# Mutating a nanobody against the nitrite reductase small subunit NirD

The target was the nitrite reductase small subunit NirD from Actinomycetes.

Target sequence: MTLTADNPTLVDLAWTDVCSLTDLEPEWGEAALLDGRQLAVFRLWDDQVVITSNLDPRTGSAVISRGIVGTRSGCPTVASPLHKESYSLITGECFGNPDLRLQIYLARVVAGRVQVAL

Starting nanobody, numbered sequentially along the chain: QVQLVETGGGLVQAGGSLRLSCAASGNSISKMNMGWYRQAPGKQRELVAAIDVRGSTDYADSVQGRFTISRDNAKNAVYLQMNSLTPEDTAVYFCNAIAPLTGGLSGYEPYWGQGTQVTVSS

All structures and effects on binding described here were computed, and none was tested experimentally.

## Trial 1

Mutating the binder's Ile98 to Tyr and Glu109 to Asp, both in CDR3, loosened its predicted hold relative to the parent sequence, here the starting design. Tyr98 kept the packing on target Cys75 and Ile90 and added a hydrogen bond to the Cys75 backbone. The shorter Asp109, however, lost glutamate's hydrogen bond to the target Leu3 backbone and only grazed Thr2. Binder Arg45 gained a salt bridge to target Glu93, but packing on target Trp45, Ser73 and Ala107 was lost, possibly outweighing the gains. Neither mutation was kept.

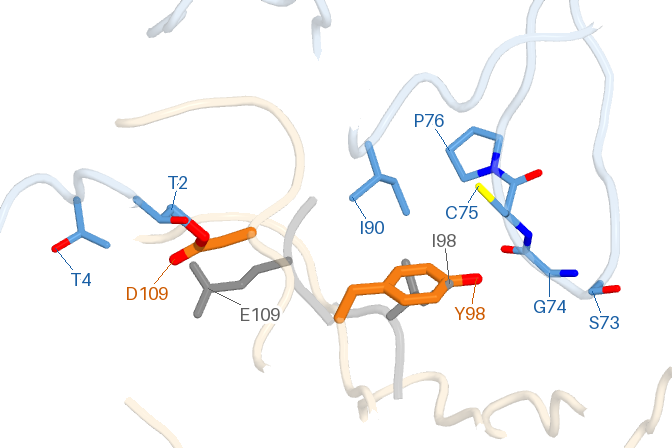
Ile98 to Tyr and Glu109 to Asp near target Thr2, Cys75 and Ile90, with old side chains gray, new ones orange and target residues blue. Only one of the repeated predictions is pictured each time, with dashes for its possible hydrogen bonds; the discussion ignores those that don't recur across predictions.

## Trial 2

After Tyr108 to Gln and Glu109 to Ile, the predicted interface was far less stable, and the pair was discarded. The binder could not be placed reliably. In the parent sequence, Tyr108 of CDR3 lay against target Leu44, Gln48, Val50, Pro76 and Ile90 and hydrogen-bonded to Asp46. Polar glutamine would plausibly cover this largely hydrophobic patch poorly, while isoleucine at 109 offered no side-chain hydrogen bond.

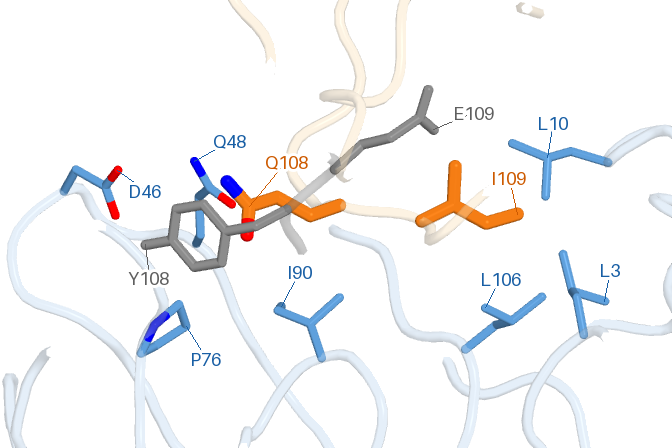
Tyr108 to Gln and Glu109 to Ile, with target Leu3, Asp46, Gln48, Pro76 and Ile90.

## Trial 3

With Ile98 to Thr and Tyr108 to Phe, the complex was expected to be much less stable. No dependable binding mode emerged, and the parent sequence stood. Threonine put a smaller, polar side chain where isoleucine had met target Cys75 and Ile90. Phenylalanine preserved the ring at 108 but lacked the hydroxyl for bonding to target Asp46. This trial alone could not separate the effects.

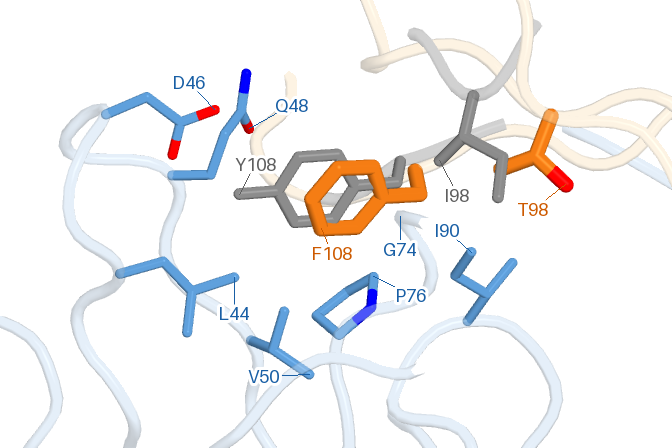
Tyr108 to Phe and Ile98 to Thr, with target Leu44, Asp46, Pro76 and Ile90.

## Trial 4

The variant carrying Ala50 to Tyr and Gly107 to Leu was predicted to bind far less strongly and was dropped. Ala50 in CDR2 had rested against target Ser73, and the backbone of Gly107 in CDR3 had hydrogen-bonded to target Gln48. Both mutations added bulk where a small residue approached the target closely, so crowding may explain why no credible complex was found.

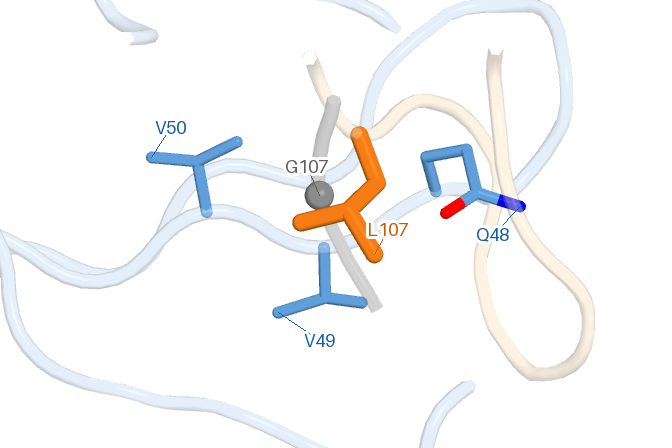
Gly107 to Leu, laid onto the earlier design's pose, beside target Gln48, Val49 and Val50.

## Trial 5

In the model, Asp58 to Tyr and Glu109 to Phe made the binder much less sticky toward the target. Its position became uncertain, and neither mutation was retained. Asp58 in CDR2 had only brushed target Ser73, whereas Glu109 had packed on target Thr2 and bonded to the Leu3 backbone. Large rings may have fitted poorly in place of these acidic residues.

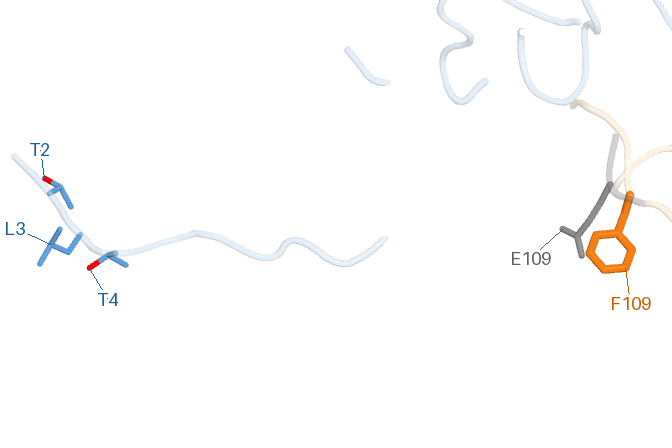
Glu109 to Phe beside target Thr2, Leu3 and Thr4.

## Trial 6

Ala50 to Asp and Ser106 to Ile left the computed hold far looser, and the parent sequence was unchanged. The models settled on no trustworthy arrangement. Ser106 in CDR3 had hydrogen-bonded to target Gln48 and the Val49 backbone, paired backbone to backbone with Ala107, and packed against Val49, Ala107 and Arg108. Isoleucine, larger and without a hydroxyl, probably suited this polar niche badly. Asp50 also brought a charge next to target Ser73.

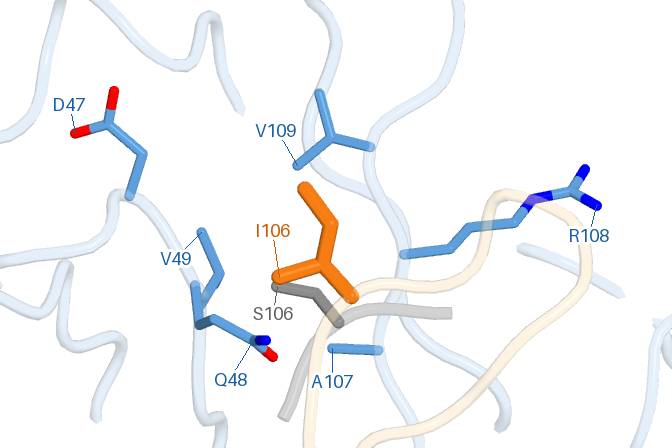
Ser106 to Ile among target Gln48, Val49, Ala107 and Arg108.

## Trial 7

The modelled interface after Ser106 to Val and Tyr108 to Phe was much less stable, so both were set aside. No reliable complex was obtained. Each mutation removed a hydroxyl from CDR3, where the serine had bonded to target Gln48 and Val49 and the tyrosine to target Asp46. Valine's branched side chain may also have hindered the close backbone pairing with target Ala107.

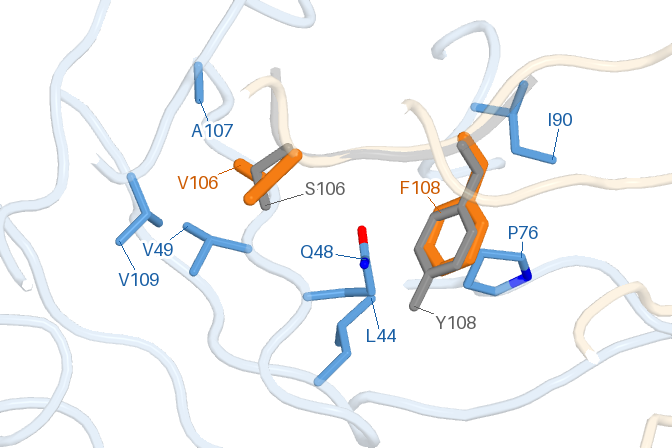
Ser106 to Val and Tyr108 to Phe, with target Leu44, Gln48, Val49, Ile90 and Ala107.

## Trial 8

Once the binder acquired Leu101 to Pro and Ser106 to Arg, the predicted complex was far less stable. It had no well-defined geometry, and the variant was abandoned. Leu101 had packed on target Leu3, and proline would both shorten that reach and constrain CDR3. Arginine can donate hydrogen bonds, but it was probably too long for the serine's niche and would have brought positive charge near target Arg108.

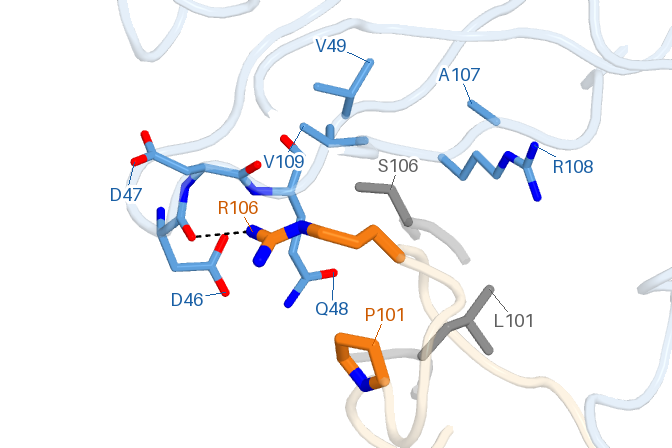
Ser106 to Arg and Leu101 to Pro, with target Asp46, Gln48, Val49 and Arg108.

## Trial 9

The Asn33 to Val and Leu101 to Ile variant was expected to bind much less strongly and was not kept. The binder found no convincing placement. Asn33 in CDR1 had packed on target Gly74 and hydrogen-bonded to its backbone, a bond that valine's side chain cannot make. Isoleucine preserved the hydrophobicity at 101 but changed the shape presented to target Leu3, so either mutation could have contributed.

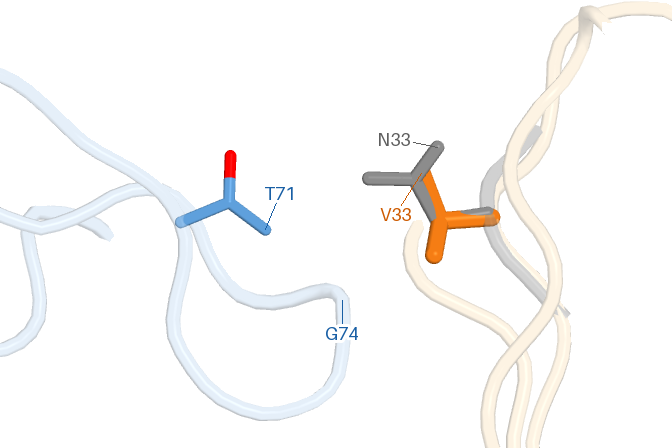
Asn33 to Val beside target Thr71 and Gly74.

## Trial 10

Arg54 to Ile and Leu105 to Arg rendered the modelled binder less sticky, and both were discarded. Position 54 in CDR2 made no lasting target contact with either residue. Leu105 in CDR3 had packed on target Leu3, Leu10 and Trp15, whereas Arg105 merely skimmed Gln48, Leu106, Ala107 and Arg108. Losing this hydrophobic packing was the likelier cause, despite a new hydrogen bond from binder Asp58 to the target Ser73 backbone.

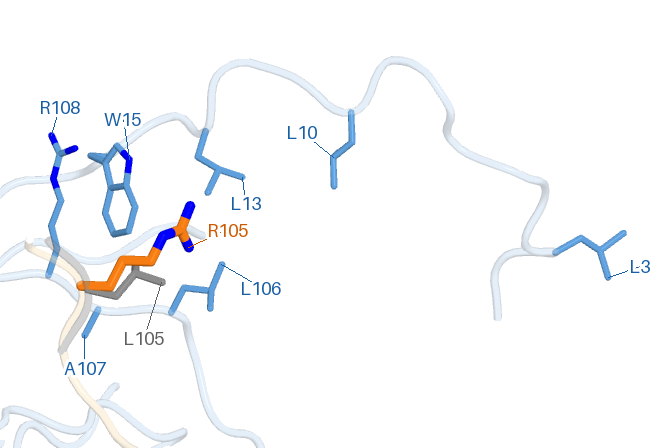
Leu105 to Arg, with target Leu3, Leu10, Trp15 and Arg108.

## Trial 11

Tyr108 to Leu and Glu109 to Asp left the predicted hold about as it was, and the parent sequence remained. The binder shifted, with Leu108 leaving the tyrosine's patch for target Leu3, Thr4, Ala5 and Leu106. Asp109 packed on target Thr2 and bonded to the Leu3 backbone, and binder Tyr37 gained a hydrogen bond to target Glu93. These contacts apparently offset packing lost on target Trp45, Ser73 and Cys75. The tie thus did not show that leucine could fill the ring's site.

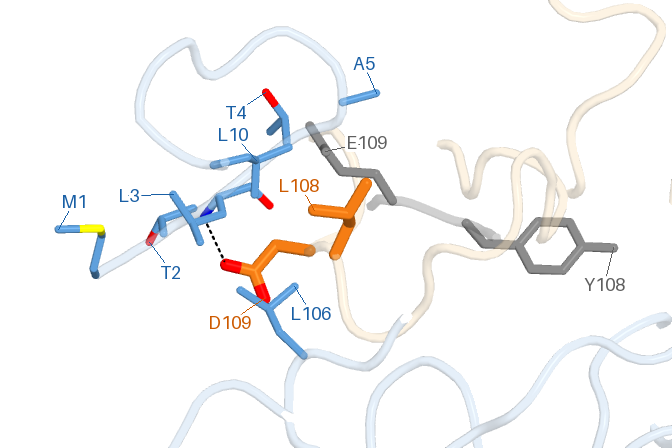
Tyr108 to Leu and Glu109 to Asp, with the old binder laid onto the new pose, near target Thr2, Leu3, Ala5 and Leu106.

## Trial 12

Following Arg54 to Gly and Glu109 to Leu, the computed interface was far less stable. The binding mode was unresolved, and neither mutation survived. Since Arg54 had no persistent target contact, suspicion fell on the loss of glutamate's hydrogen bond to target Leu3, in keeping with the other hydrophobic replacements at 109. Glycine might nevertheless have loosened CDR2.

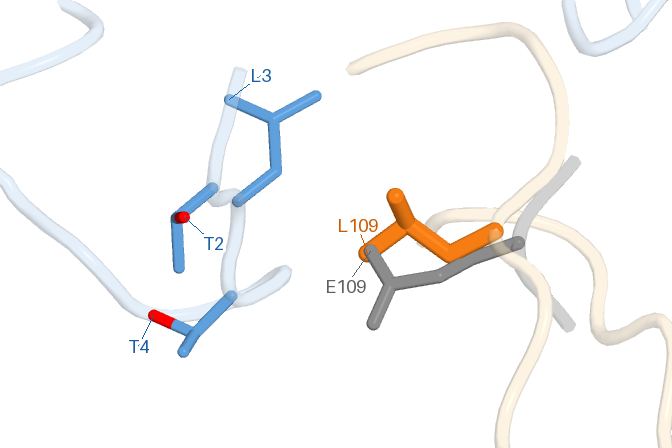
Glu109 to Leu beside target Thr2, Leu3 and Thr4.

## Trial 13

Given Ile98 to Ala and Ser106 to Val, the complex was predicted to be much less stable, and the pair was rejected. The binder could not be docked with any certainty. Alanine was probably too short to reach target Cys75 and Ile90, while valine again removed the hydroxyl beside target Gln48 and Val49.

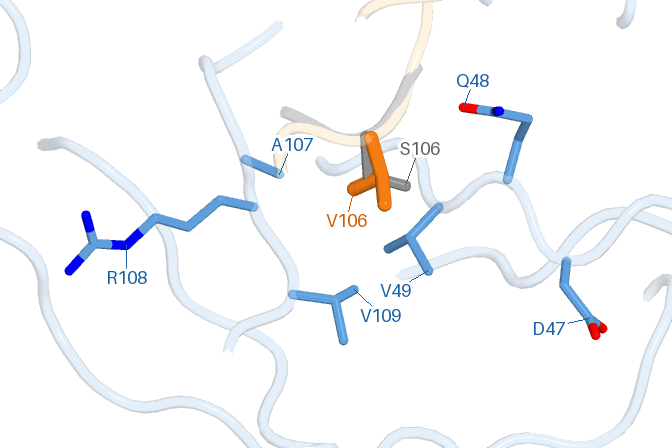
Ser106 to Val among target Gln48, Val49, Ala107 and Arg108.

## Trial 14

The Pro100 to Tyr and Tyr108 to Phe variant was predicted to bind about as strongly as the parent sequence, which was retained. Phe108 stayed in the hydrophobic patch, losing target Val50 and the bond to Asp46 but reaching Trp45. Tyr100 in CDR3 kept proline's packing on target Gln48 and formed its own hydrogen bond to Asp46. Losses elsewhere, including the bond from binder Ser106 to target Gln48, may have cancelled any gain. Phenylalanine was evidently tolerable, which cast suspicion on its partners in trials 3 and 7.

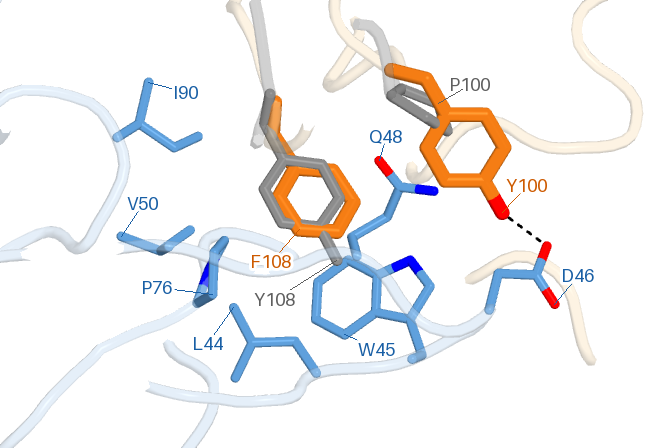
Tyr108 to Phe and Pro100 to Tyr, with target Leu44, Trp45, Asp46, Gln48 and Ile90.

## Trial 15

According to the model, Asp58 to Ala and Ile98 to Pro made the binder far less sticky. No credible complex emerged, and both were dropped. Asp58 had little contact with the target to lose. Proline at 98 was the more plausible culprit, since it would reduce packing on target Cys75 and Ile90 and could distort the base of CDR3.

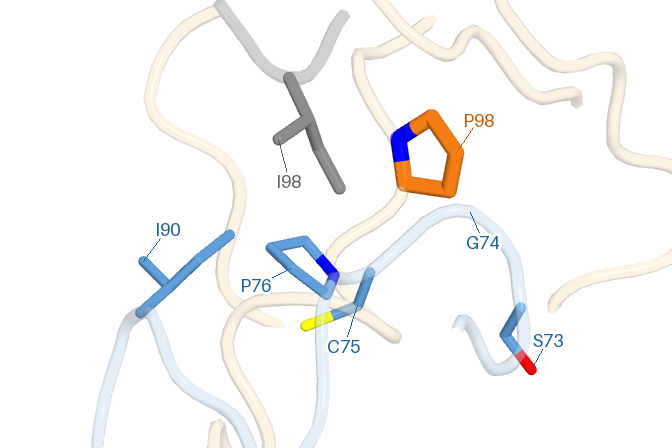
Ile98 to Pro, laid onto the earlier design's pose, near target Gly74, Cys75 and Ile90.

## Trial 16

Arg54 to Lys and Leu105 to Val left the expected hold essentially unchanged and were not adopted. Lys54, like arginine, formed no stable target contact. The shorter Val105 kept target Leu10 but lost Leu3 and Trp15, while the backbone of binder Leu101 gained a hydrogen bond to target Gln48. A smaller hydrophobic residue therefore seemed acceptable at 105.

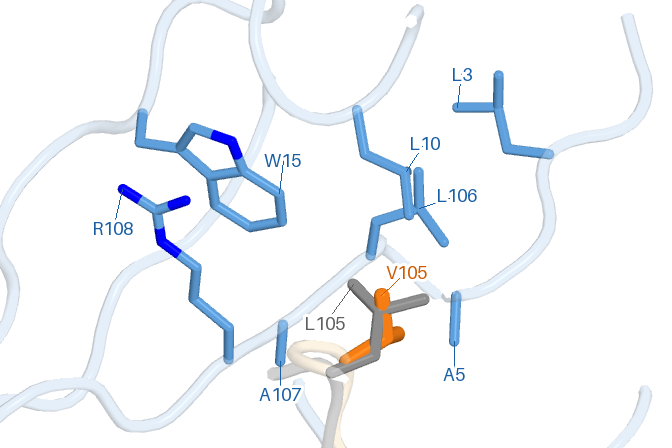
Leu105 to Val, with target Leu3, Leu10 and Trp15.

## Trial 17

After Ile98 to Leu and Tyr108 to Phe, the predicted interface was more stable, and this variant became the parent sequence. Leu98 kept target Ile90 and exchanged Cys75 for Trp45 and Pro76. Phe108 packed on target Leu44, Trp45, Gln48 and Ile90. Although the tyrosine's bond to target Asp46 was gone, Lys31 in the binder's CDR1 now formed a salt bridge with that residue and a backbone hydrogen bond to target Trp45. This rearrangement plausibly helped, though neither mutation could be credited alone.

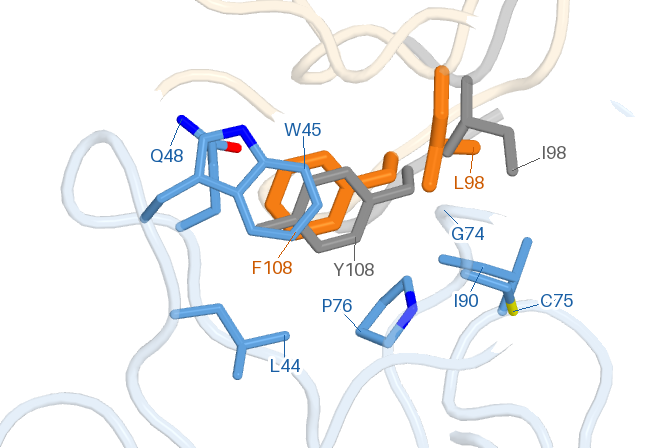
Tyr108 to Phe and Ile98 to Leu, with target Leu44, Trp45, Gln48, Pro76 and Ile90.

## Trial 18

With Val53 to Ile and Ala99 to Gly added, the complex was expected to be more stable, and both were carried forward. Ile53 in CDR2 packed on target Trp45, as valine had, perhaps covering more of the ring. Position 99 in CDR3 had no consistent target contact before or after, and neighbouring Pro100 lost its packing on target Asp46 and Gln48. The contacts did not clearly explain the gain.

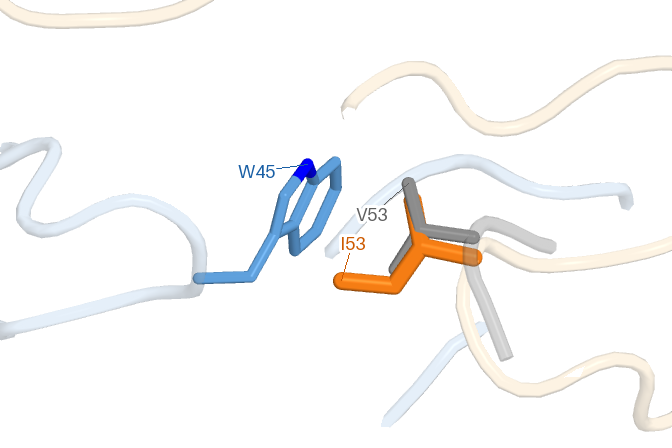
Val53 to Ile beside target Trp45.

## Trial 19

The Ile29 to Val and Leu98 to Ile variant was predicted to bind more strongly and replaced the parent sequence. Position 29 in CDR1 stayed out of steady contact with the target. Leu98 had by now been packing on target Trp45 and Ile90, whereas the restored isoleucine met Gly74, Cys75 and Ile90. Binder Pro100 regained target Asp46 and Gln48, and Phe108 reached target Pro76. Isoleucine may have seated this loop better, although an indirect effect of Val29 remained possible.

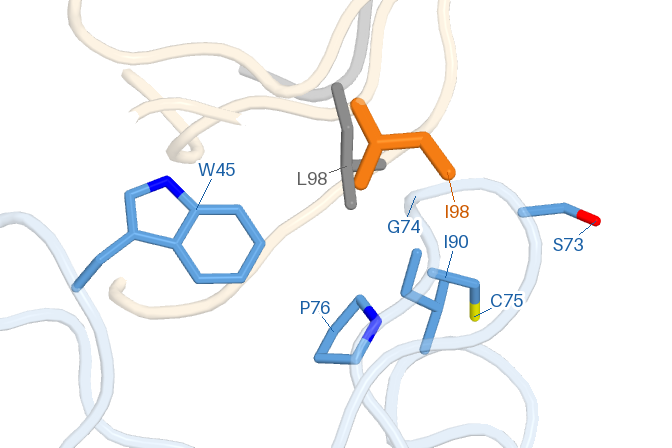
Leu98 to Ile, with target Trp45, Gly74, Cys75 and Ile90.

## The final design and what the target favored

The best design came from trial 19 and carried Ile29 to Val, Val53 to Ile, Ala99 to Gly and Tyr108 to Phe. Its interface was modelled with confidence, and it was predicted to bind far better than the starting nanobody.

Final sequence: QVQLVETGGGLVQAGGSLRLSCAASGNSVSKMNMGWYRQAPGKQRELVAAIDIRGSTDYADSVQGRFTISRDNAKNAVYLQMNSLTPEDTAVYFCNAIGPLTGGLSGFEPYWGQGTQVTVSS

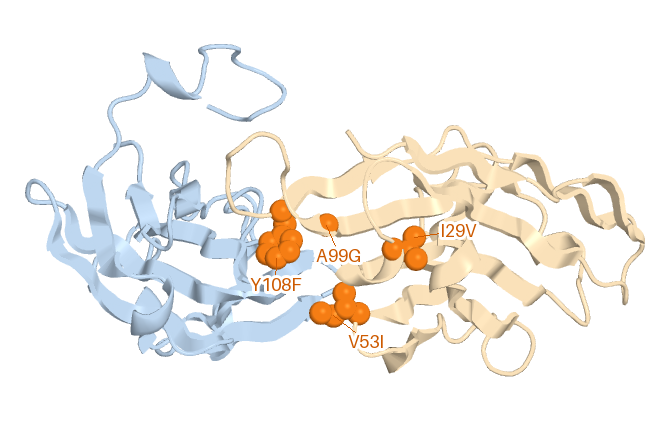
The whole final complex, with the target pale blue, the binder pale orange and side chains that differ from the start as orange spheres.

The predictions favored an interface carried mainly by CDR3. They preferred an aromatic ring at binder position 108, against target Leu44, Trp45, Pro76 and Ile90, and isoleucine or leucine at 98, beside target Ile90. Position 105 suited a hydrophobic side chain facing target Leu10, while small Ser106 and Gly107 supplied hydrogen bonds to target Gln48, Val49 and Ala107. Outside CDR3, the best model placed binder Ile53 on target Trp45, Asn33 at the target Gly74 backbone, and Lys31 in a salt bridge with target Asp46.

Because every trial paired mutations, the cautions were inferences. The predictions disfavored replacing the binder's Ser106, Gly107 or Asn33, and adding bulk or charge at 50. They also argued against alanine, threonine, proline or tyrosine at 98, arginine at 105, glutamine at 108 and hydrophobic residues at 109.